The target was a YbaB/EbfC family nucleoid-associated protein from Victivallis.

Target sequence: MSKAKDIQANLKKFKEEMPTMEFSASSAGNLVKVTVSGDFMVKGVEIAPDANLNAAELQEAVLFATNSALIAAKAAAQAKMTEVTGGLGMDLPGIF

Starting antibody Fv, numbered sequentially along each chain: VH: DVQLQESGPSLVKPSQTLSLTCSVTGDSITSDPWSWIRKFPGNRLEYMGYVTLLGRTYYNPSLKSRISITRDTSKNQYYLDLNSVTTEDTATYYCANYYLDYWGQGTLVTVSA VL: DIVLTQSPATLSVTPGNSVSLSCRASQSVDPYLHWYQQKSHESPRLLIKYAAARASGIPSRFRGRGRGTRFRLSINSVETEDFGMYFCQQSHEDPQTFGGGTKLEIK

Here is the predicted structure of the unmutated complex.
């Protein structure tokens, strides 16, 4: 089995697995939680039932939590791609 | 590249306010959330708080409302004020971005009569 | 607050050998567990972010792994510049917290 075929099979698994992975992050004080998938889709937004946030505070909380979740997803994708390439450590900024 | 530099007094008397400045170069302070962390003698690190992209703050409850973090976007600086200090506040103080991949050099602040 | 317990407190190693450092969280922080190196008179240096992703410029001999509450930092073929303190940190929920550290020292 060639190294090229191994990498191709692993890339296929990467593309199939990443959309099933989820990454959740919370806003300041843990009041808003956003969940994204490994293919960078927002899957959910949860607001604490006792959060007392006005519109501006809520907007910032969603922004903060969303960016934090996306950063985690990007890091996971980069770590997984390093594994797929046999530890070569290639950066793929165009994918992310 | 982003660079951070702490400045302020190295000695503060008990009951006074410890005030530090973090000067940021290489990026706008409105592009990232920014943090203060301190390291006590004995290698214990404490996360003190942060200011968000839109200027809101979060403070560690352990600091019992003694802490204030502010910023001045025109100077590209953010600040730490810690009120009513005691000798237990002696530590090396670091500024860093929220994600902790950029750190200042640290500044030792001693609280002593 | 989420407590991070690092072990061992001190790890003595001969350069060229490999080591593994442990960080255990009091509740799940997955994947918001990060590793830092701090040498004497230096600022902390981010090594591993989000459990397993190396930060920019970090040598491949540093590898992070773990899930849920149990995380490890591995250093393959330790070099003399690797000696110093290692901290884990969680950003899963506020207040963010650090572990007590592991000192890596020459045997």
């Amino acid at each position: 089995m060639s190294k090229a075929k191994d990498i191709q099979a692993n890339l296929k698994k990467f593309k199939e697995e990443m959309p099933t992975m989820e990454f959740s992050a919370s806003s300041a004080g843990n009041l808003v939680k956003v969940t994204v998938s490994g293919d960078f889709m927002v899957k959910g937004v949860e607001i604490a039932p006792d959060a007392n946030l006005n519109a501006a505070e809520l907007q910032e909380a969603v922004l903060f939590a969303t960016n934090s979740a996306l950063i985690a997803a990007k890091a996971a994708a980069q770590a997984k791609m390093t594994e797929v390439t046999g530890g070569l450590g290639m950066d793929l900024p165009g994918i992310f | 590249d982003v660079q951070l530099q702490e400045s302020g007094p190295s000695l503060v008397k008990p009951s006074q306010t410890l005030s530090l400045t973090c000067s940021v170069t290489g990026d706008s302070i409105t592009s990232d959330p920014w943090s203060w962390i301190r390291k006590f003698p004995g290698n214990r690190l404490e996360y003190m708080g942060y200011v968000t992209l839109l200027g809101r703050t979060y403070y560690n409850p352990s600091l019992k409302s003694r802490i204030s973090i502010t910023r001045d976007t025109s100077k590209n600086q953010y600040y730490l004020d810690l009120n009513s200090v005691t000798t237990e506040d002696t530590a090396t103080y670091y500024c860093a971005n929220y994600y902790l991949d950029y750190w200042g050099q640290g500044t030792l602040v001693t609280v002593s009569a | 607050d989420i407590v991070l317990t690092q072990s061992p407190a001190t790890l003595s190693v001969t350069p060229g050998n490999s080591v593994s450092l442990s960080c255990r969280a009091s509740q799940s922080v997955d994947p918001y567990l990060h590793w830092y190196q701090q040498k004497s008179h230096e600022s902390p240096r981010l090594l591993i972010k989000y459990a397993a992703a190396r930060a920019s410029g970090i040598p491949s001999r540093f590898r992070g792994r773990g899930r849920g509450t149990r995380f490890r930092l591995s250093i393959n073929s330790v070099e003399t510049e690797d000696f110093g303190m290692y901290f884990c940190q969680q950003s899963h929920e506020d207040p963010q917290t650090f572990g007590g550290g592991t000192k890596l020292e020459i045997k």

The structures and effects described here are all model-based predictions, and none has been checked by experiment.

The first mutant, L:P31I in CDR-L1, was predicted to bind more tightly. L:Pro31 had only grazed Phe23, a strand residue of the target, whereas isoleucine packed against it. A branched hydrocarbon side chain suits an aromatic ring, and this fuller contact probably contributed to the gain. Elsewhere, H:Tyr99 acquired a hydrogen bond to the target's Ser68, while L:Tyr32 lost its packing on Ala25 and L:Asp94 its backbone hydrogen bond to Asn30. This mutant became the working design.

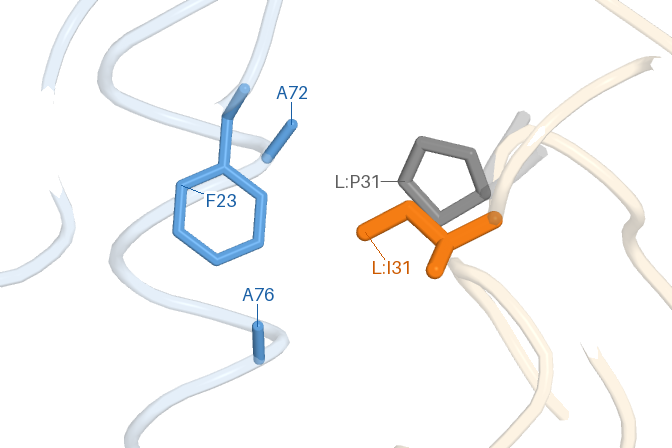
L:P31I near the target's Phe23, Ala72 and Ala76, with the old side chain in gray, the new one in orange and target residues in blue. Dashes in these pictures mark polar contacts in a single prediction; the text goes by what most predictions agree on, which may be fewer bonds.

Adding H:L53P in CDR-H2 and L:H92D in CDR-L3 gave a further predicted gain. The backbone of H:Leu53 had made a hydrogen bond to the target's Glu60, and proline, which has no amide hydrogen to donate, only brushed that residue. Neither histidine nor aspartate at L:92 contacted the target consistently, though H:Tyr99 now packed against Ser68. These contacts did not readily explain the improvement. Proline may have steadied the loop, but the two effects could not be separated. Both replacements were carried into the working design.

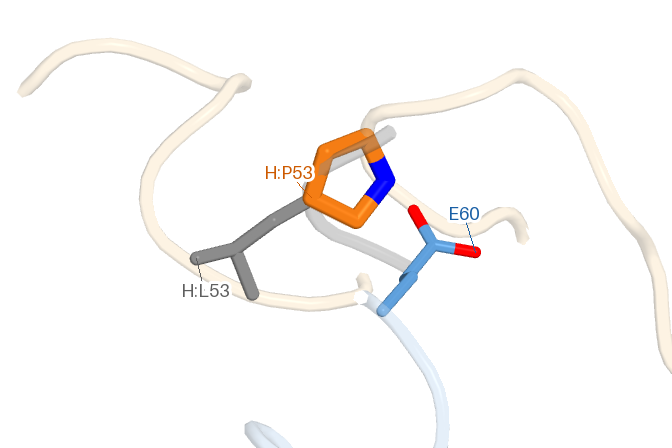
H:L53P beside the target's Glu60.

The combination of H:P33I in CDR-H1 and H:L54Y in CDR-H2 was computed to be unfavorable. Isoleucine at H:33 rested on the target's Phe64, as proline had. H:Leu54 had lain against Ala56, Glu57 and Glu60 on a helical stretch of the target, with its backbone hydrogen-bonded to Glu60. Tyrosine kept the glutamate contacts but lost Ala56, and the packing on Glu60 passed from H:Thr52 to H:Pro53. The larger ring may have unsettled the loop, although either replacement could have been responsible. Neither was kept.

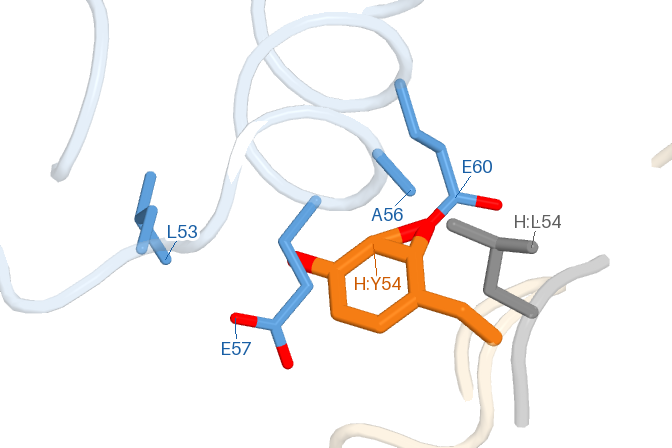
H:L54Y with the target's Leu53, Ala56, Glu57 and Glu60.

H:Y98F, in CDR-H3, left predicted binding essentially unchanged. Both rings packed against the target's Phe64, which suggested that the aromatic surface made this contact and the hydroxyl added little. The working design retained tyrosine.

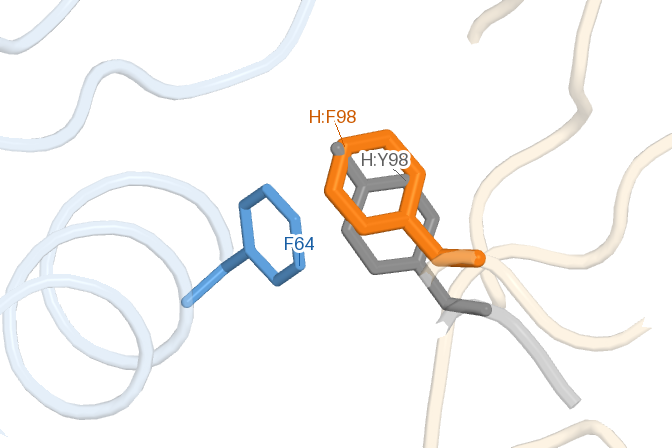
H:Y98F against the target's Phe64.

With L:Y50L in CDR-L2, the antibody was predicted to bind far more weakly. L:Tyr50 had covered Ile71, Ala72 and Ala75, a hydrophobic patch on a target helix. Leucine reached the two alanines but not Ile71, and H:Tyr99 also stopped packing on Ser68. Alanines leave a helix face fairly flat, so a broad ring probably covered it better than a shorter, branched side chain could. Tyrosine stayed in place.

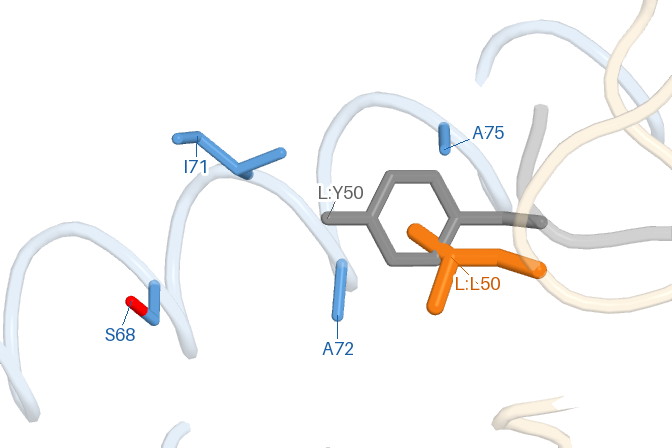
L:Y50L facing the target's Ser68, Ile71, Ala72 and Ala75.

Pairing L:Y50T with L:R54Q, both in CDR-L2, produced a large predicted loss. Threonine held on to only Ala75 of the target's hydrophobic patch. Glutamine at L:54 preserved the backbone hydrogen bond that arginine had made to Gln78 and added packing on Met90, while H:Tyr99 picked up Phe64. The uncovered patch seemed the likelier cause, though this mutant alone could not establish that. It was set aside.

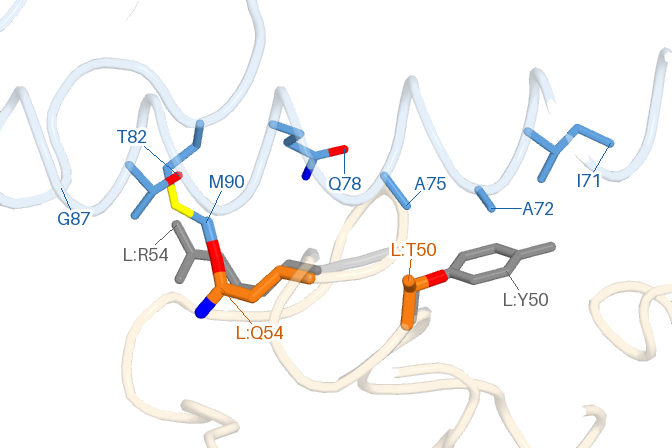
L:Y50T and L:R54Q with the target's Ile71, Ala72, Ala75, Gln78 and Met90.

H:L54F together with the reversion L:I31P was predicted to diminish binding sharply. Phenylalanine packed on the target's Ala56 and Glu60 but lacked leucine's Glu57 contact and the backbone hydrogen bond to Glu60. The restored proline still packed on Phe23, and L:Arg54 lost its bond to Gln78. Undoing an earlier gain plausibly cost something, but the contacts at L:31 did not show why, and the loss could not be divided between the two sites. The working design was unchanged.

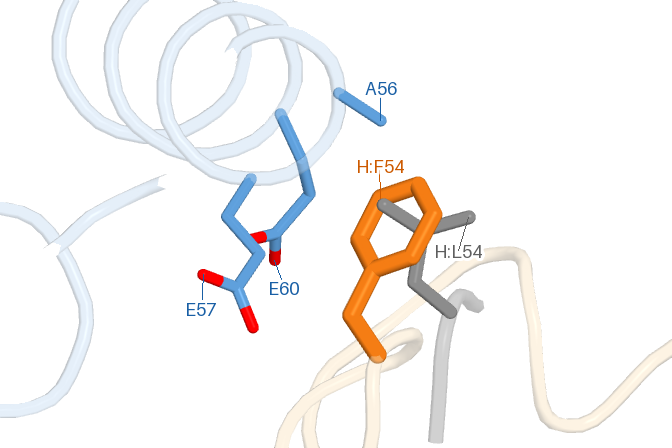
H:L54F near the target's Ala56, Glu57 and Glu60.

When H:L54F was combined with L:Y50N, the mutant was predicted to bind much worse. No reliable placement on the target emerged, so there were no new contacts to compare with those of H:Leu54 and L:Tyr50. On chemical grounds, a small polar asparagine would be a poor cover for the target's Ile71, Ala72 and Ala75, although phenylalanine may have contributed too. Both replacements were dropped.

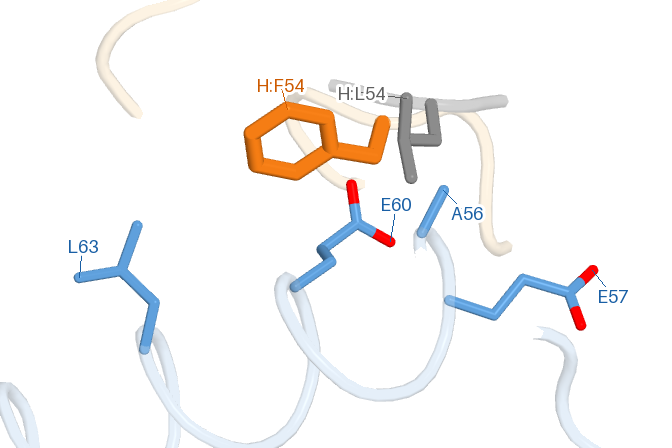
H:L54F, with the mutant laid onto the earlier design's pose, near the target's Ala56, Glu57, Glu60 and Leu63.

The single replacement H:Y99G in CDR-H3 was computed to be strongly unfavorable. Tyrosine had hydrogen-bonded to the target's Ser68 and packed on both Ser68 and Ile71. Glycine made no lasting contact, and the antibody shifted on the target. H:Thr52 and H:Leu54 lost their hydrogen bonds to Glu60, and new contacts with Ala28, Gly29 and Ala72 evidently did not compensate. The tyrosine, which remained in the working design, thus appeared to help position the whole Fv.

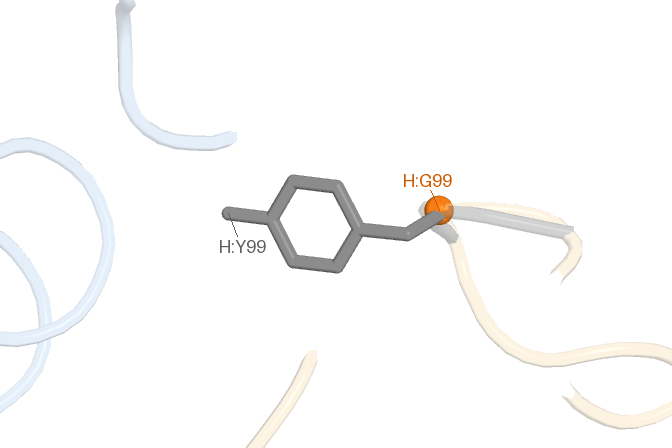
H:Y99G, with the old binder laid onto the new pose and no target residue close enough to be drawn.

The mutant carrying L:Y32S in CDR-L1 and L:R54Q was predicted to bind about as well as the working design. Serine gave up the hydrogen bond from L:Tyr32 to the backbone of the target's Ser24, while glutamine again kept the bond to Gln78. H:Leu54 lost Ala56 and H:Tyr99 its packing on Ser68. In exchange, L:Arg67 and L:Asp94 bonded to the backbones of Glu22 and Gly29, and H:Tyr58 packed on Gly29. These gains may have offset the losses, but with no net benefit the pair was not adopted.

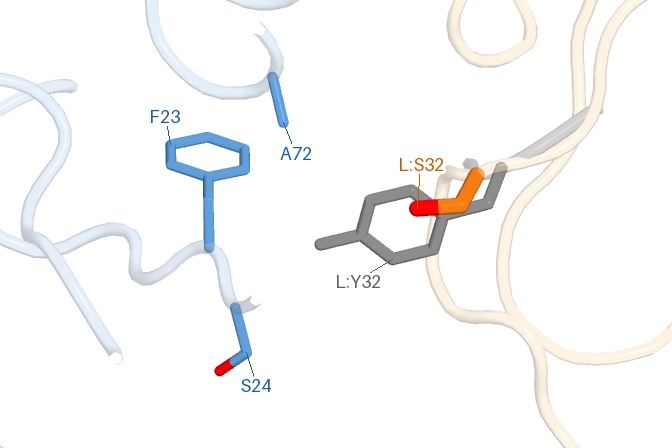
L:Y32S near the target's Phe23, Ser24 and Ala72.

A predicted loss followed from H:L54F with L:A52S in CDR-L2. Serine, like alanine, made only marginal contact with the target's Ala79. Phenylalanine kept the backbone hydrogen bond to Glu60 this time but again missed Glu57, and H:Thr52 lost its packing on Glu60 as H:Tyr50 gained Phe64. Since so little changed around L:52, the aromatic ring was the more likely cause, though it was not tested alone. Neither replacement went forward.

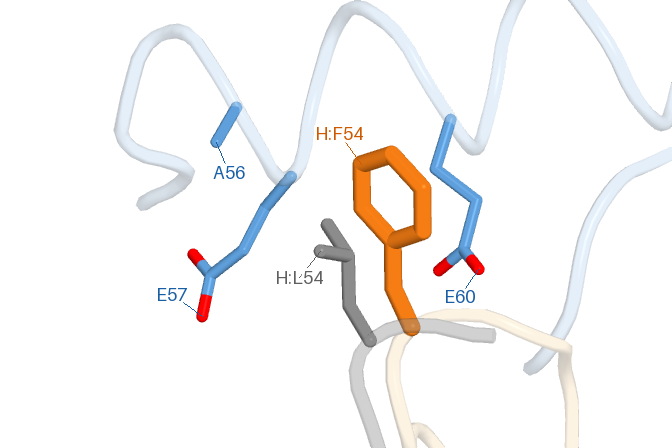
H:L54F alongside the target's Ala56, Glu57 and Glu60.

H:Y99V with L:Y32F was predicted to bind more weakly. Valine, like glycine, made no persistent contact in place of those with the target's Ser68 and Ile71. Phenylalanine at L:32 had no hydroxyl for the Ser24 backbone and instead packed on Ser24, Ala25 and Ala72. New bonds to the Glu22 and Gly29 backbones appeared, as did packing of L:Ile31 on Ala72, but H:Thr52 stopped packing on Glu60 and the Gln78 bond disappeared. Given the glycine result, losing H:Tyr99 was the more plausible explanation. The working design kept both tyrosines.

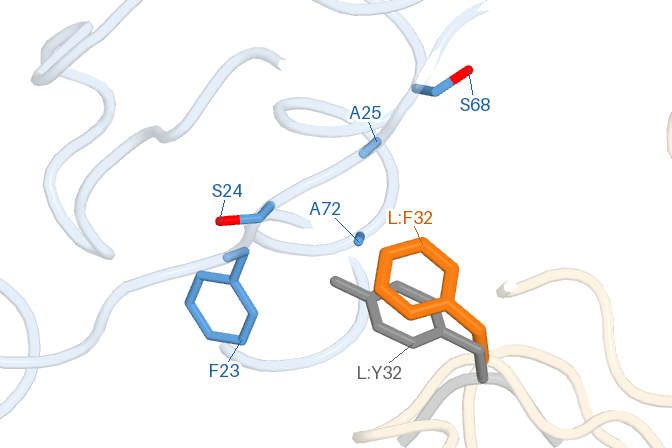
L:Y32F among the target's Phe23, Ser24, Ala25, Ser68 and Ala72.

On its own, H:L54V was computed to be roughly neutral. The smaller valine no longer reached the target's Ala56 but preserved the packing on Glu57 and Glu60 and the backbone hydrogen bond. The Ala56 contact therefore seemed dispensable, and its absence was unlikely to explain the earlier loss with tyrosine. Leucine was retained.

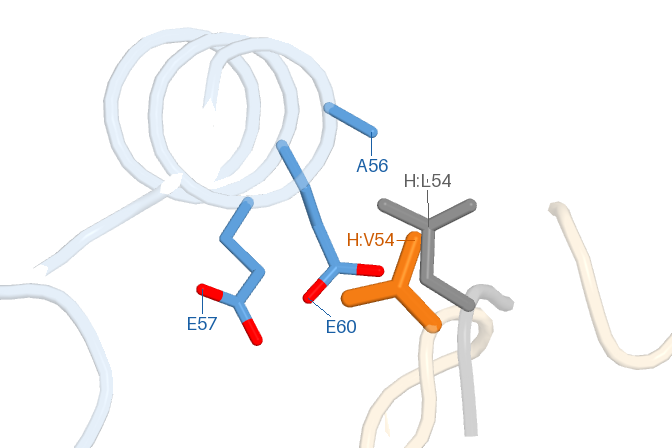
H:L54V next to the target's Ala56, Glu57 and Glu60.

L:Y50T alone was predicted to diminish binding greatly. Threonine again touched Ala75 but neither Ile71 nor Ala72 of the target, and added packing of L:Lys49 on Ala75 and H:Tyr99 on Phe64 did not make up the difference. This replacement was thus sufficient for a large loss without L:R54Q, and it was discarded.

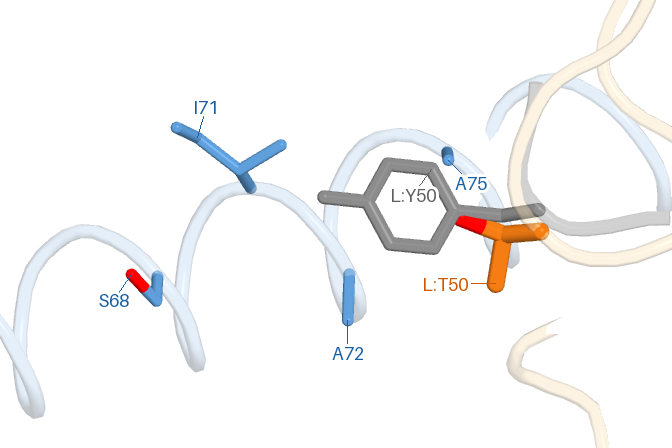
L:Y50T opposite the target's Ser68, Ile71, Ala72 and Ala75.

Combining H:R56H in CDR-H2 with L:Y50I was computed to be unfavorable. Histidine kept arginine's packing on the target's Glu57 and added a hydrogen bond to it. Isoleucine, like leucine, covered Ala72 and Ala75 but missed Ile71, while L:Lys49 again packed on Ala75. The loss was milder than with the other L:50 mutants, but whether that reflected the new hydrogen bond or isoleucine itself remained unresolved. The pair was not kept.

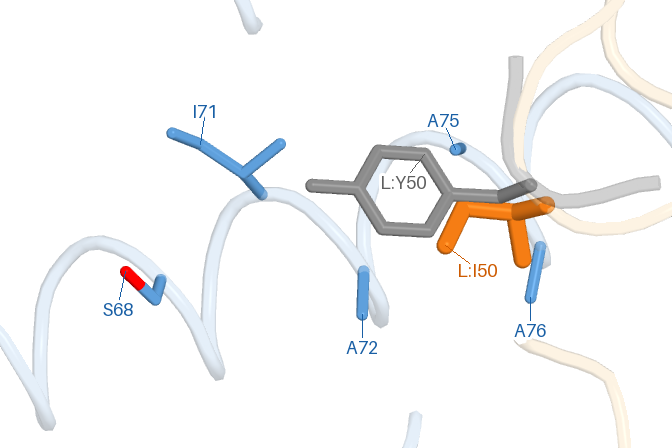
L:Y50I with the target's Ser68, Ile71, Ala72, Ala75 and Ala76.

The best design overall therefore carried L:P31I, H:L53P and L:H92D. It was predicted to bind much more tightly than the starting antibody, with moderate confidence in the modelled interface.

Final sequence: VH: DVQLQESGPSLVKPSQTLSLTCSVTGDSITSDPWSWIRKFPGNRLEYMGYVTPLGRTYYNPSLKSRISITRDTSKNQYYLDLNSVTTEDTATYYCANYYLDYWGQGTLVTVSA VL: DIVLTQSPATLSVTPGNSVSLSCRASQSVDIYLHWYQQKSHESPRLLIKYAAARASGIPSRFRGRGRGTRFRLSINSVETEDFGMYFCQQSDEDPQTFGGGTKLEIK

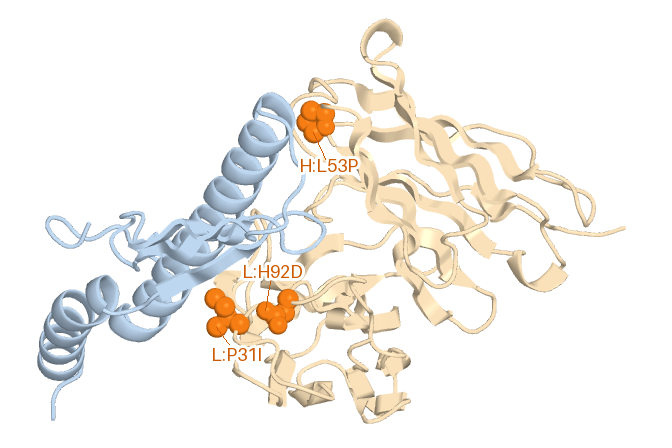
The final complex, with the target in pale blue, the antibody in pale orange and the side chains that differ from the start as orange spheres.

Taken together, the predictions favored two tyrosines on the target's helical surface: L:Tyr50 spanning Ile71, Ala72 and Ala75, and H:Tyr99 packing on Ile71 and hydrogen-bonding to Ser68. Every mutant with a smaller side chain at either position was predicted to bind worse, even when that side chain was hydrophobic. Isoleucine was preferred to proline at L:31, against Phe23, and either tyrosine or phenylalanine served at H:98, which shared Phe64 with H:Pro33.

Near the target's Glu57 and Glu60, the predictions favored leucine or valine at H:54, with its backbone and H:Thr52 hydrogen-bonding to Glu60. Aromatic residues at H:54 looked best avoided, although they were only tried alongside other replacements. H:Pro53 and L:Asp92 were supported only as a pair, while L:32 and L:54 appeared more tolerant of change.